# Fitting a minibinder to a Streptomyces crystallin-like domain

An exposed beta sheet poses an awkward chemical problem: backbone groups, acids, threonines and aromatic rings lie side by side, and a partner must cover the greasy parts without stranding the polar ones away from water. Here that surface belonged to the Streptomyces killer toxin-like beta/gamma crystallin domain-containing protein, from Actinomycetes, and the partner was a 79-residue minibinder.

Target sequence: MATMFTLAAITAATLVTTASPAAATASGCTAARDIGLVCGEVIGSGLHISTATVTRTRPGWPVSGNVCDYQGLITVYNSSGSQIYQQRSPKHSGCTFYIGWFDFNVNRYFPNNSKISLSFYEYGVHQGTVSFKITT

Starting binder: MLDRPRVFRWRDADGREWVRIIYRYRIPRGEEPPPLVDELARLEKDPEYELEEVLVVLNDDGDDDYYDQPFILTFRRRR

A model of the two together, with the target as the first chain:
Amino acid sequence: MATMFTLAAITAATLVTTASPAAATASGCTAARDIGLVCGEVIGSGLHISTATVTRTRPGWPVSGNVCDYQGLITVYNSSGSQIYQQRSPKHSGCTFYIGWFDFNVNRYFPNNSKISLSFYEYGVHQGTVSFKITT
Amino acid sequence: MLDRPRVFRWRDADGREWVRIIYRYRIPRGEEPPPLVDELARLEKDPEYELEEVLVVLNDDGDDDYYDQPFILTFRRRR
Repeated sequence: MATMFTLAAITAATLVTTASPAAATASGCTAARDIGLVCGEVIGSGLHISTATVTRTRPGWPVSGNVCDYQGLITVYNSSGSQIYQQRSPKHSGCTFYIGWFDFNVNRYFPNNSKISLSFYEYGVHQGTVSFKITT
Repeated sequence: MLDRPRVFRWRDADGREWVRIIYRYRIPRGEEPPPLVDELARLEKDPEYELEEVLVVLNDDGDDDYYDQPFILTFRRRR
């Protein structure tokens, strides 16, 4: 089984090659409507999107610093700008301190040059959107 | 208990680059938080970044068995 030991050495080199050209990870943040940030992270491979996360962080004391009655939204548009996918998170009733978030299980392919948008709402009010292009 | 970290990279209006890492611990009630994770040590060693913020949040939002504890690290690129 010298091949298995060669695979272990190739696994060290494969760890270098599995520095995953296929990982279509994108992330970014934008200023929220109120103080703080809306951030998005998309994990995928090529045109396949596995998961997407939207977060809201709100600094401040004492009234600010809470993220309340919040909901995330993922929307995907094709290259012509038509909506082809949407998922709303359950609404989070009540408050969390400093950060609210939602993880979307997407697990699907999208057409090349689609746009994925992650939006965050508090009390039904849009706080921000981060967007990413889905490409090969 | 430990979810994968969420990593956000962005550029602010002044052009400064930032990295934020959020670790999410679910901690059984009655237990102490775990120590810092290894990913903190990796970015602390990168001379291109400086640590701007460390925030540990304990959210007690009604789960009978667990606390939700976000651990947030914010790094700023030096140049």

All structures and changes in binding described here were predicted, and none was measured. Each variant was built on and compared with the reference, the best design up to that point.

## Variant 1

The binder carrying I22->A and L55->V was predicted to outperform the starting design, and became the reference. On binder strand 2, I22 had touched target I99 and W101, whereas alanine reached only W101. On strand 3, valine kept leucine's contact with target Y98. Smaller side chains may have let the sheets settle together, but the contacts alone did not explain the gain.

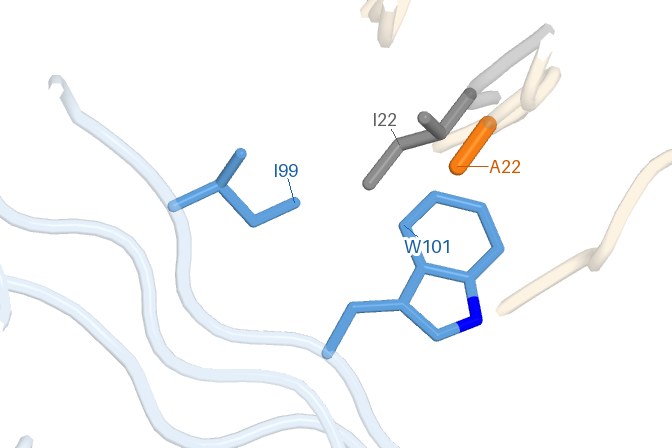
I22->A near target I99 and W101, with the old side chain gray, the new one orange and target residues blue. Throughout, dashed lines are the polar contacts of just the one model drawn; a bond that most other predictions lack is treated as absent in the text.

## Variant 2

My read on P5->R with R24->W was a probable loss in predicted affinity. The binder's loop proline had grazed target E41, and arginine found no lasting partner. On strand 2, tryptophan lay against target W101, as R24 had. The pose moved, and binder R4 left target E41 and I43 for a salt bridge with target D103. Neither mutation could be blamed alone.

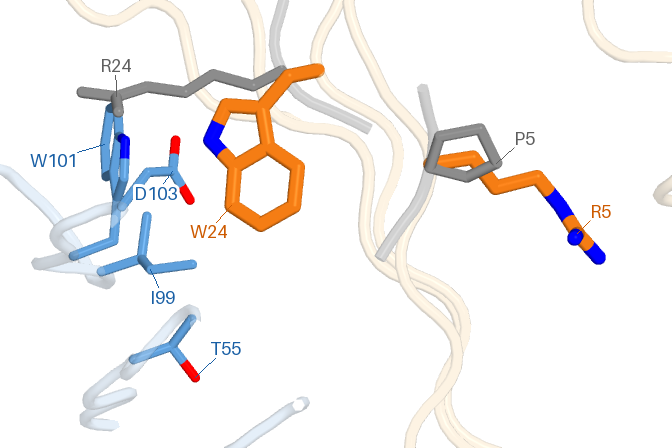
R24->W and P5->R with target T55, I99, W101 and D103.

## Variant 3

Following D3->L and F8->L, the binder was expected to bind far less tightly, and could not be placed reliably. Its loop residue D3 had sat near the like-charged target D103, while F8, on strand 1, had covered target S27, C29, C39, G40 and E41. I suspected the lost ring, since removing a repulsion should have cost little.

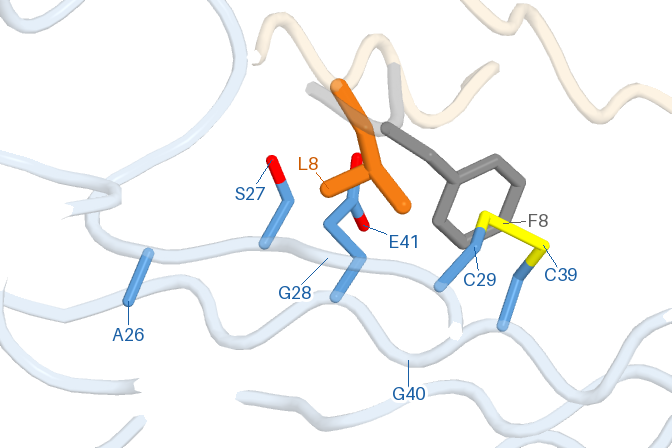
F8->L laid onto the earlier pose, near target C29, C39, G40 and E41.

## Variant 4

With R6->F and R9->Q, the binder fell far short of the reference in predicted binding, and its position became uncertain. On strand 1, R6 had lain against target E41 and W101, hydrogen-bonded to target T53 and formed a salt bridge with target D103. Phenylalanine could supply neither polar interaction. Binder R9 had bonded to target S27 through backbone, making its side chain the less likely cause.

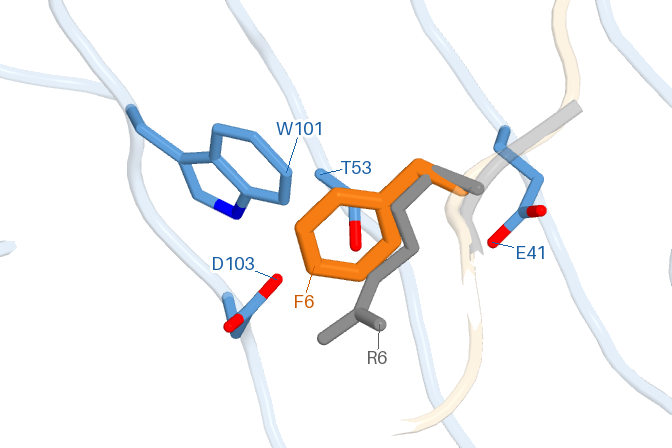
R6->F laid onto the earlier pose, near target E41, T53, W101 and D103.

## Variant 5

I read R6->Q as a large loss in computed affinity, with no trustworthy pose. Glutamine could still form hydrogen bonds, but it was shorter and neutral. The patch around target E41 and D103 apparently needed arginine's reach, its charge or both.

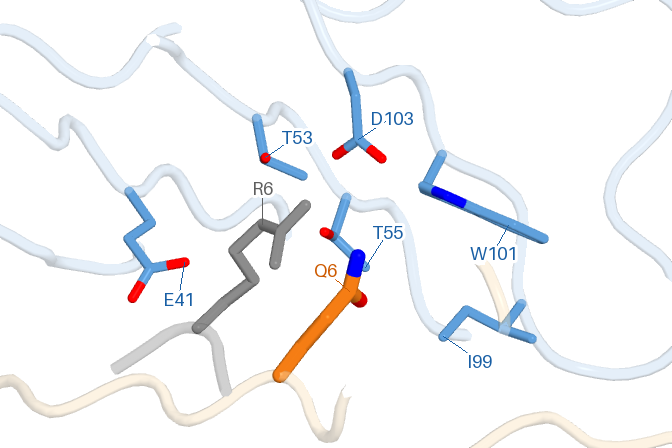
R6->Q beside target E41, T53, W101 and D103.

## Variant 6

After R6->E, predicted binding was far weaker, and again no convincing complex emerged. An acid replaced the salt-bridge partner of target D103, and was presumably repelled by both that residue and target E41.

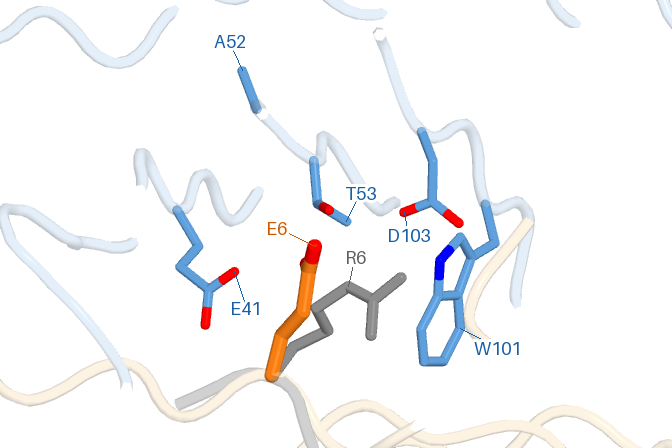
R6->E laid onto the earlier pose, near target E41, T53 and D103.

## Variant 7

The binder carrying V55->L roughly matched the reference in modelled binding, so valine stayed. In a shifted pose, the restored leucine touched target T57 and I99 as well as Y98. Because this undid half of variant 1 at no clear cost, I22->A probably accounted for that earlier gain.

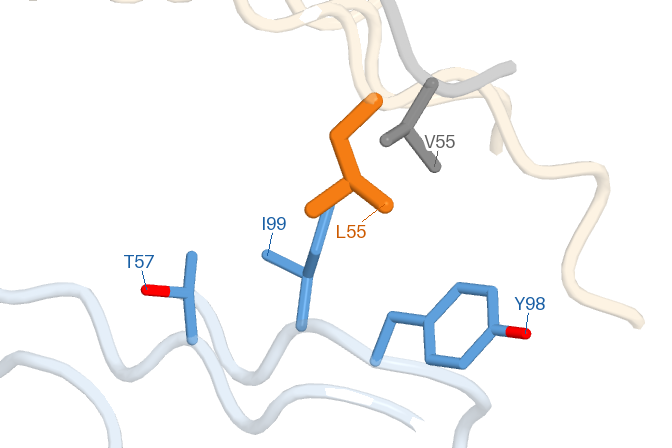
V55->L beside target T57, Y98 and I99.

## Variant 8

My read on I72->D was a steep drop in predicted affinity. On binder strand 4, isoleucine had rested on target I99; with aspartate, no dependable pose remained. Burying a carboxylate against hydrocarbon probably cost hydration and returned nothing.

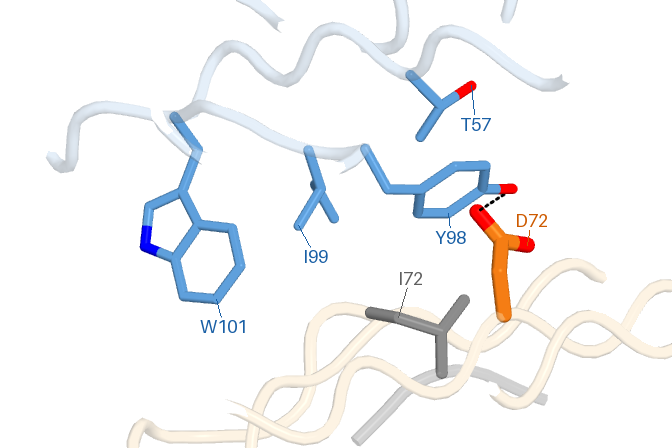
I72->D near target T57, Y98, I99 and W101.

## Variant 9

Following N59->Q, the binder was expected to bind more tightly, and became the reference. On strand 3, asparagine had touched target T96 and hydrogen-bonded to the backbone of target F97. Glutamine kept both and added a bond to the backbone of target I99, its extra methylene plausibly providing the reach.

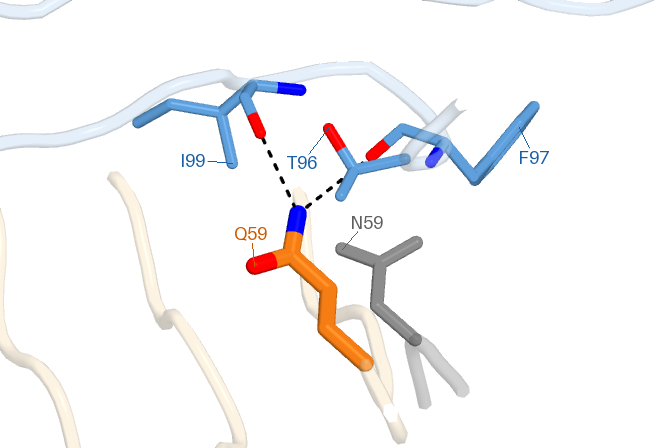
N59->Q beside target T96, F97 and I99.

## Variant 10

Carrying R20->Y and V55->F, the binder was predicted to underperform the reference badly. On strand 2, tyrosine touched target C39 and T57 but lacked arginine's hydrogen bond to T57. Phenylalanine stayed on target Y98. The pose moved and binder Q59 lost its bond to target I99, so the added bulk may have disturbed the polar contacts.

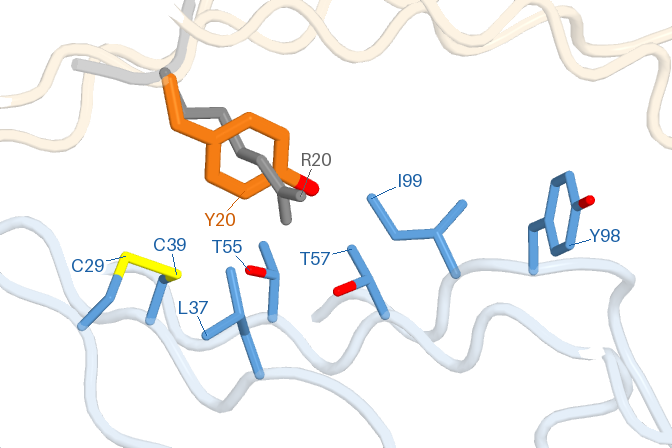
R20->Y among target C39, T55, T57 and Y98.

## Variant 11

I read P5->N with F8->S as a large loss in modelled affinity, leaving the placement unresolved. Binder P5 had only brushed target E41, so the likelier cause was serine's inability to cover the patch around target C29, C39 and G40.

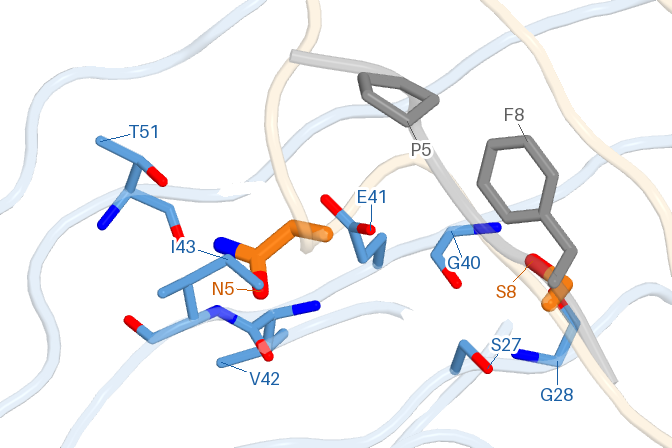
F8->S and P5->N laid onto the earlier pose, near target S27, G40, E41 and I43.

## Variant 12

After V7->T, the binder was expected to bind about as tightly as the reference, which was retained. The pose shifted and binder I72 left target I99, but the backbone hydrogen bonds from position 7 to target S27 and E41 survived. This strand 1 position seemed to work through its main chain.

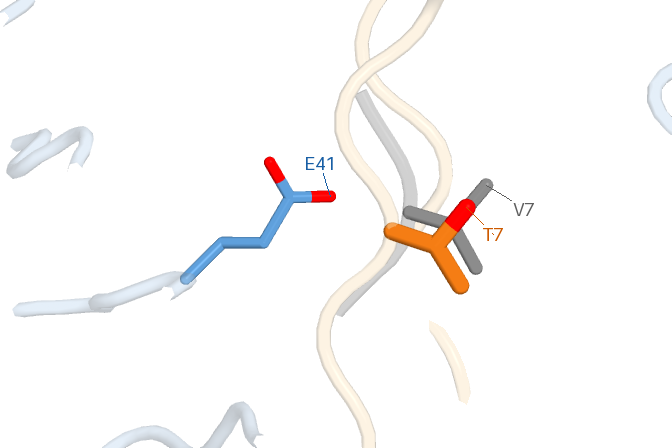
V7->T beside target E41, with the old binder laid onto the new pose.

## Variant 13

The binder with W10->Q and V55->M trailed the reference by a wide margin in predicted binding, and had no well-defined pose. On strand 1, W10 had covered target G28, C29 and L37, while binder V55 had touched target Y98. Position 55 had already tolerated leucine, so I suspected the loss of the broad indole.

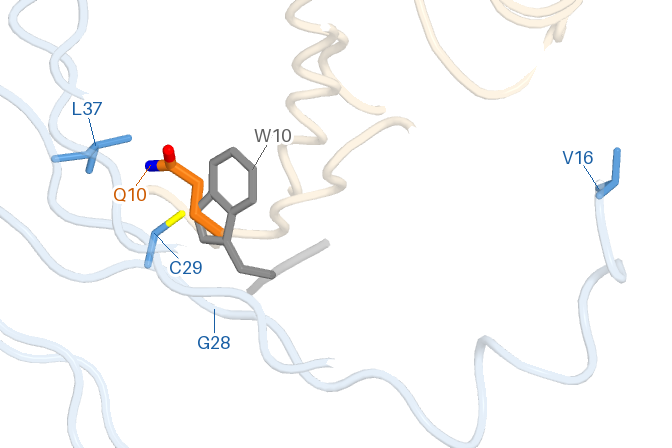
W10->Q near target G28, C29 and L37.

## Variant 14

My read on F8->N with Q59->R was a severe loss in computed affinity, without a credible complex. Asparagine removed the ring over target C39 and G40, and arginine may have fitted poorly where glutamine had bonded to target F97 and I99. Either could have been responsible.

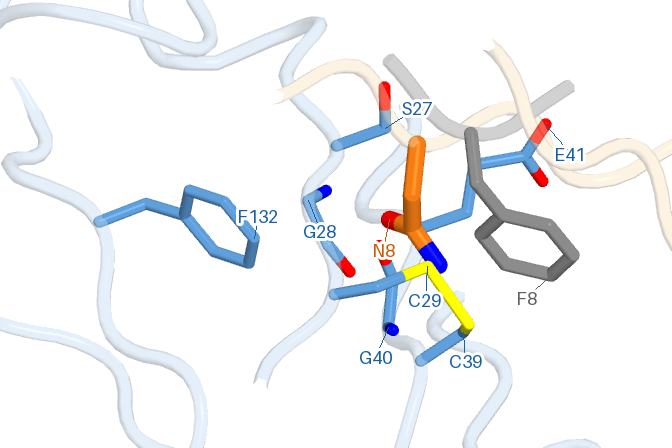
F8->N laid onto the earlier pose, near target C29, C39, G40 and E41.

## Variant 15

Following V55->I, predicted binding was essentially unchanged, and valine stayed. Isoleucine added target T57 and I99 to the Y98 contact, while binder V57 traded target F97 for I99 as the pose moved. As with leucine, touching more did not bring a gain.

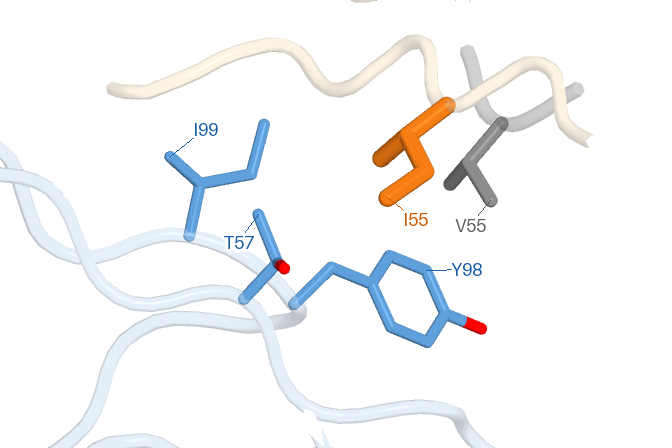
V55->I beside target T57, Y98 and I99.

## Variant 16

The binder carrying F8->Y was predicted to perform far worse than the reference. The ring kept its contacts and gained a hydrogen bond to target T55, but binder R6 and R20 lost their packing against target W101 and T57, respectively. The new bond perhaps could not repay the cost of burying a hydroxyl and disturbing those arginines.

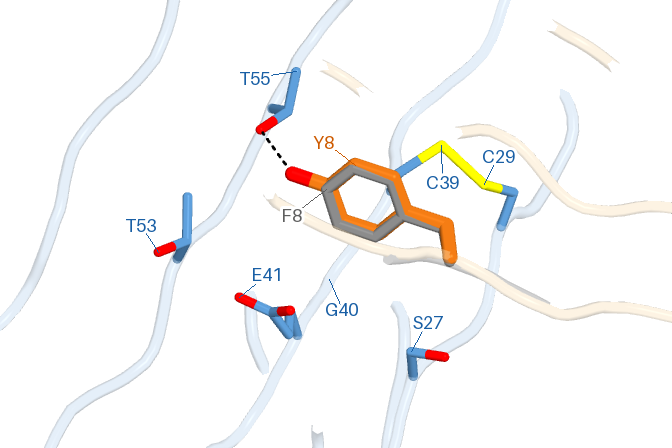
F8->Y among target C29, C39, G40, E41 and T55.

## Variant 17

I read P70->I with I72->V as a probable gain in predicted affinity, and both were carried forward. On binder strand 4, proline had touched only target I99, whereas isoleucine also reached W101. In the shifted pose, position 72 moved from target I99 to Y98. The pair seemed to fit this hydrophobic ridge better, though neither was tested alone.

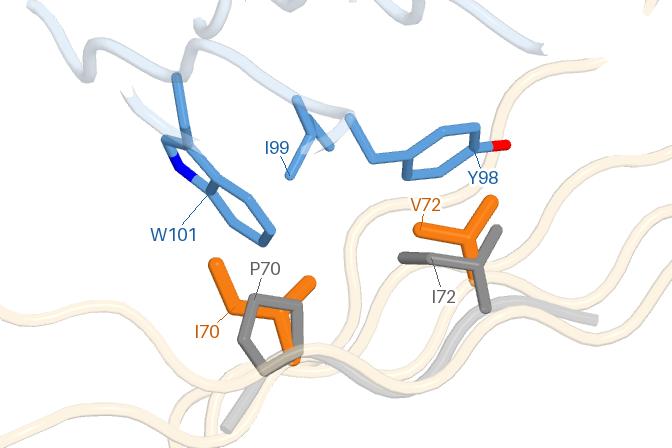
P70->I and I72->V near target Y98, I99 and W101, with the old binder laid onto the new pose.

## Variant 18

After W10->L and Q59->T, the binder was expected to bind far less tightly. Leucine kept target C29 but lost G28 and L37; threonine kept target T96 but lost the backbone bonds to F97 and I99. The pose shifted, taking binder E53 and V57 off target Y98. Both replacements were plausibly too short.

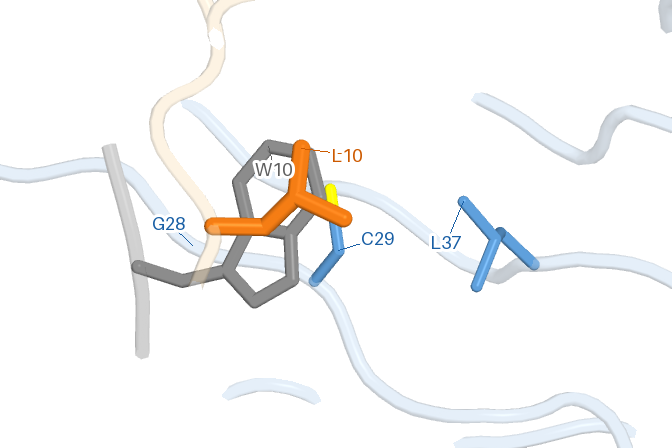
W10->L beside target G28, C29 and L37.

## What the target favored

The best design was variant 17, combining I22->A, L55->V, N59->Q, P70->I and I72->V. It was predicted to bind far better than the start, with a confidently modelled interface.

Final binder: MLDRPRVFRWRDADGREWVRIAYRYRIPRGEEPPPLVDELARLEKDPEYELEEVVVVLQDDGDDDYYDQIFVLTFRRRR

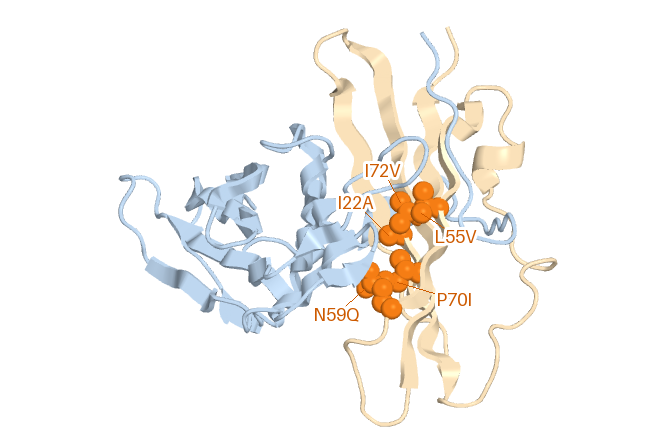
The final complex, with the target pale blue, the binder pale orange and the mutated side chains as orange spheres.

The predictions favored keeping the anchors of binder strand 1: arginine at 6 for target T53 and D103, phenylalanine at 8 over the target's cysteine and glycine patch, and probably tryptophan at 10, which was only mutated in pairs. They also favored glutamine at binder position 59 to reach the target backbone, alanine at 22, and branched hydrophobic side chains at 70 and 72 against target Y98, I99 and W101.

Binder position 7 accepted valine or threonine, and 55 accepted valine, leucine or isoleucine. The predictions argued against removing the positive charge at 6, adding even a hydroxyl at 8, placing an acid at 72, or introducing aromatics together at 20 and 55.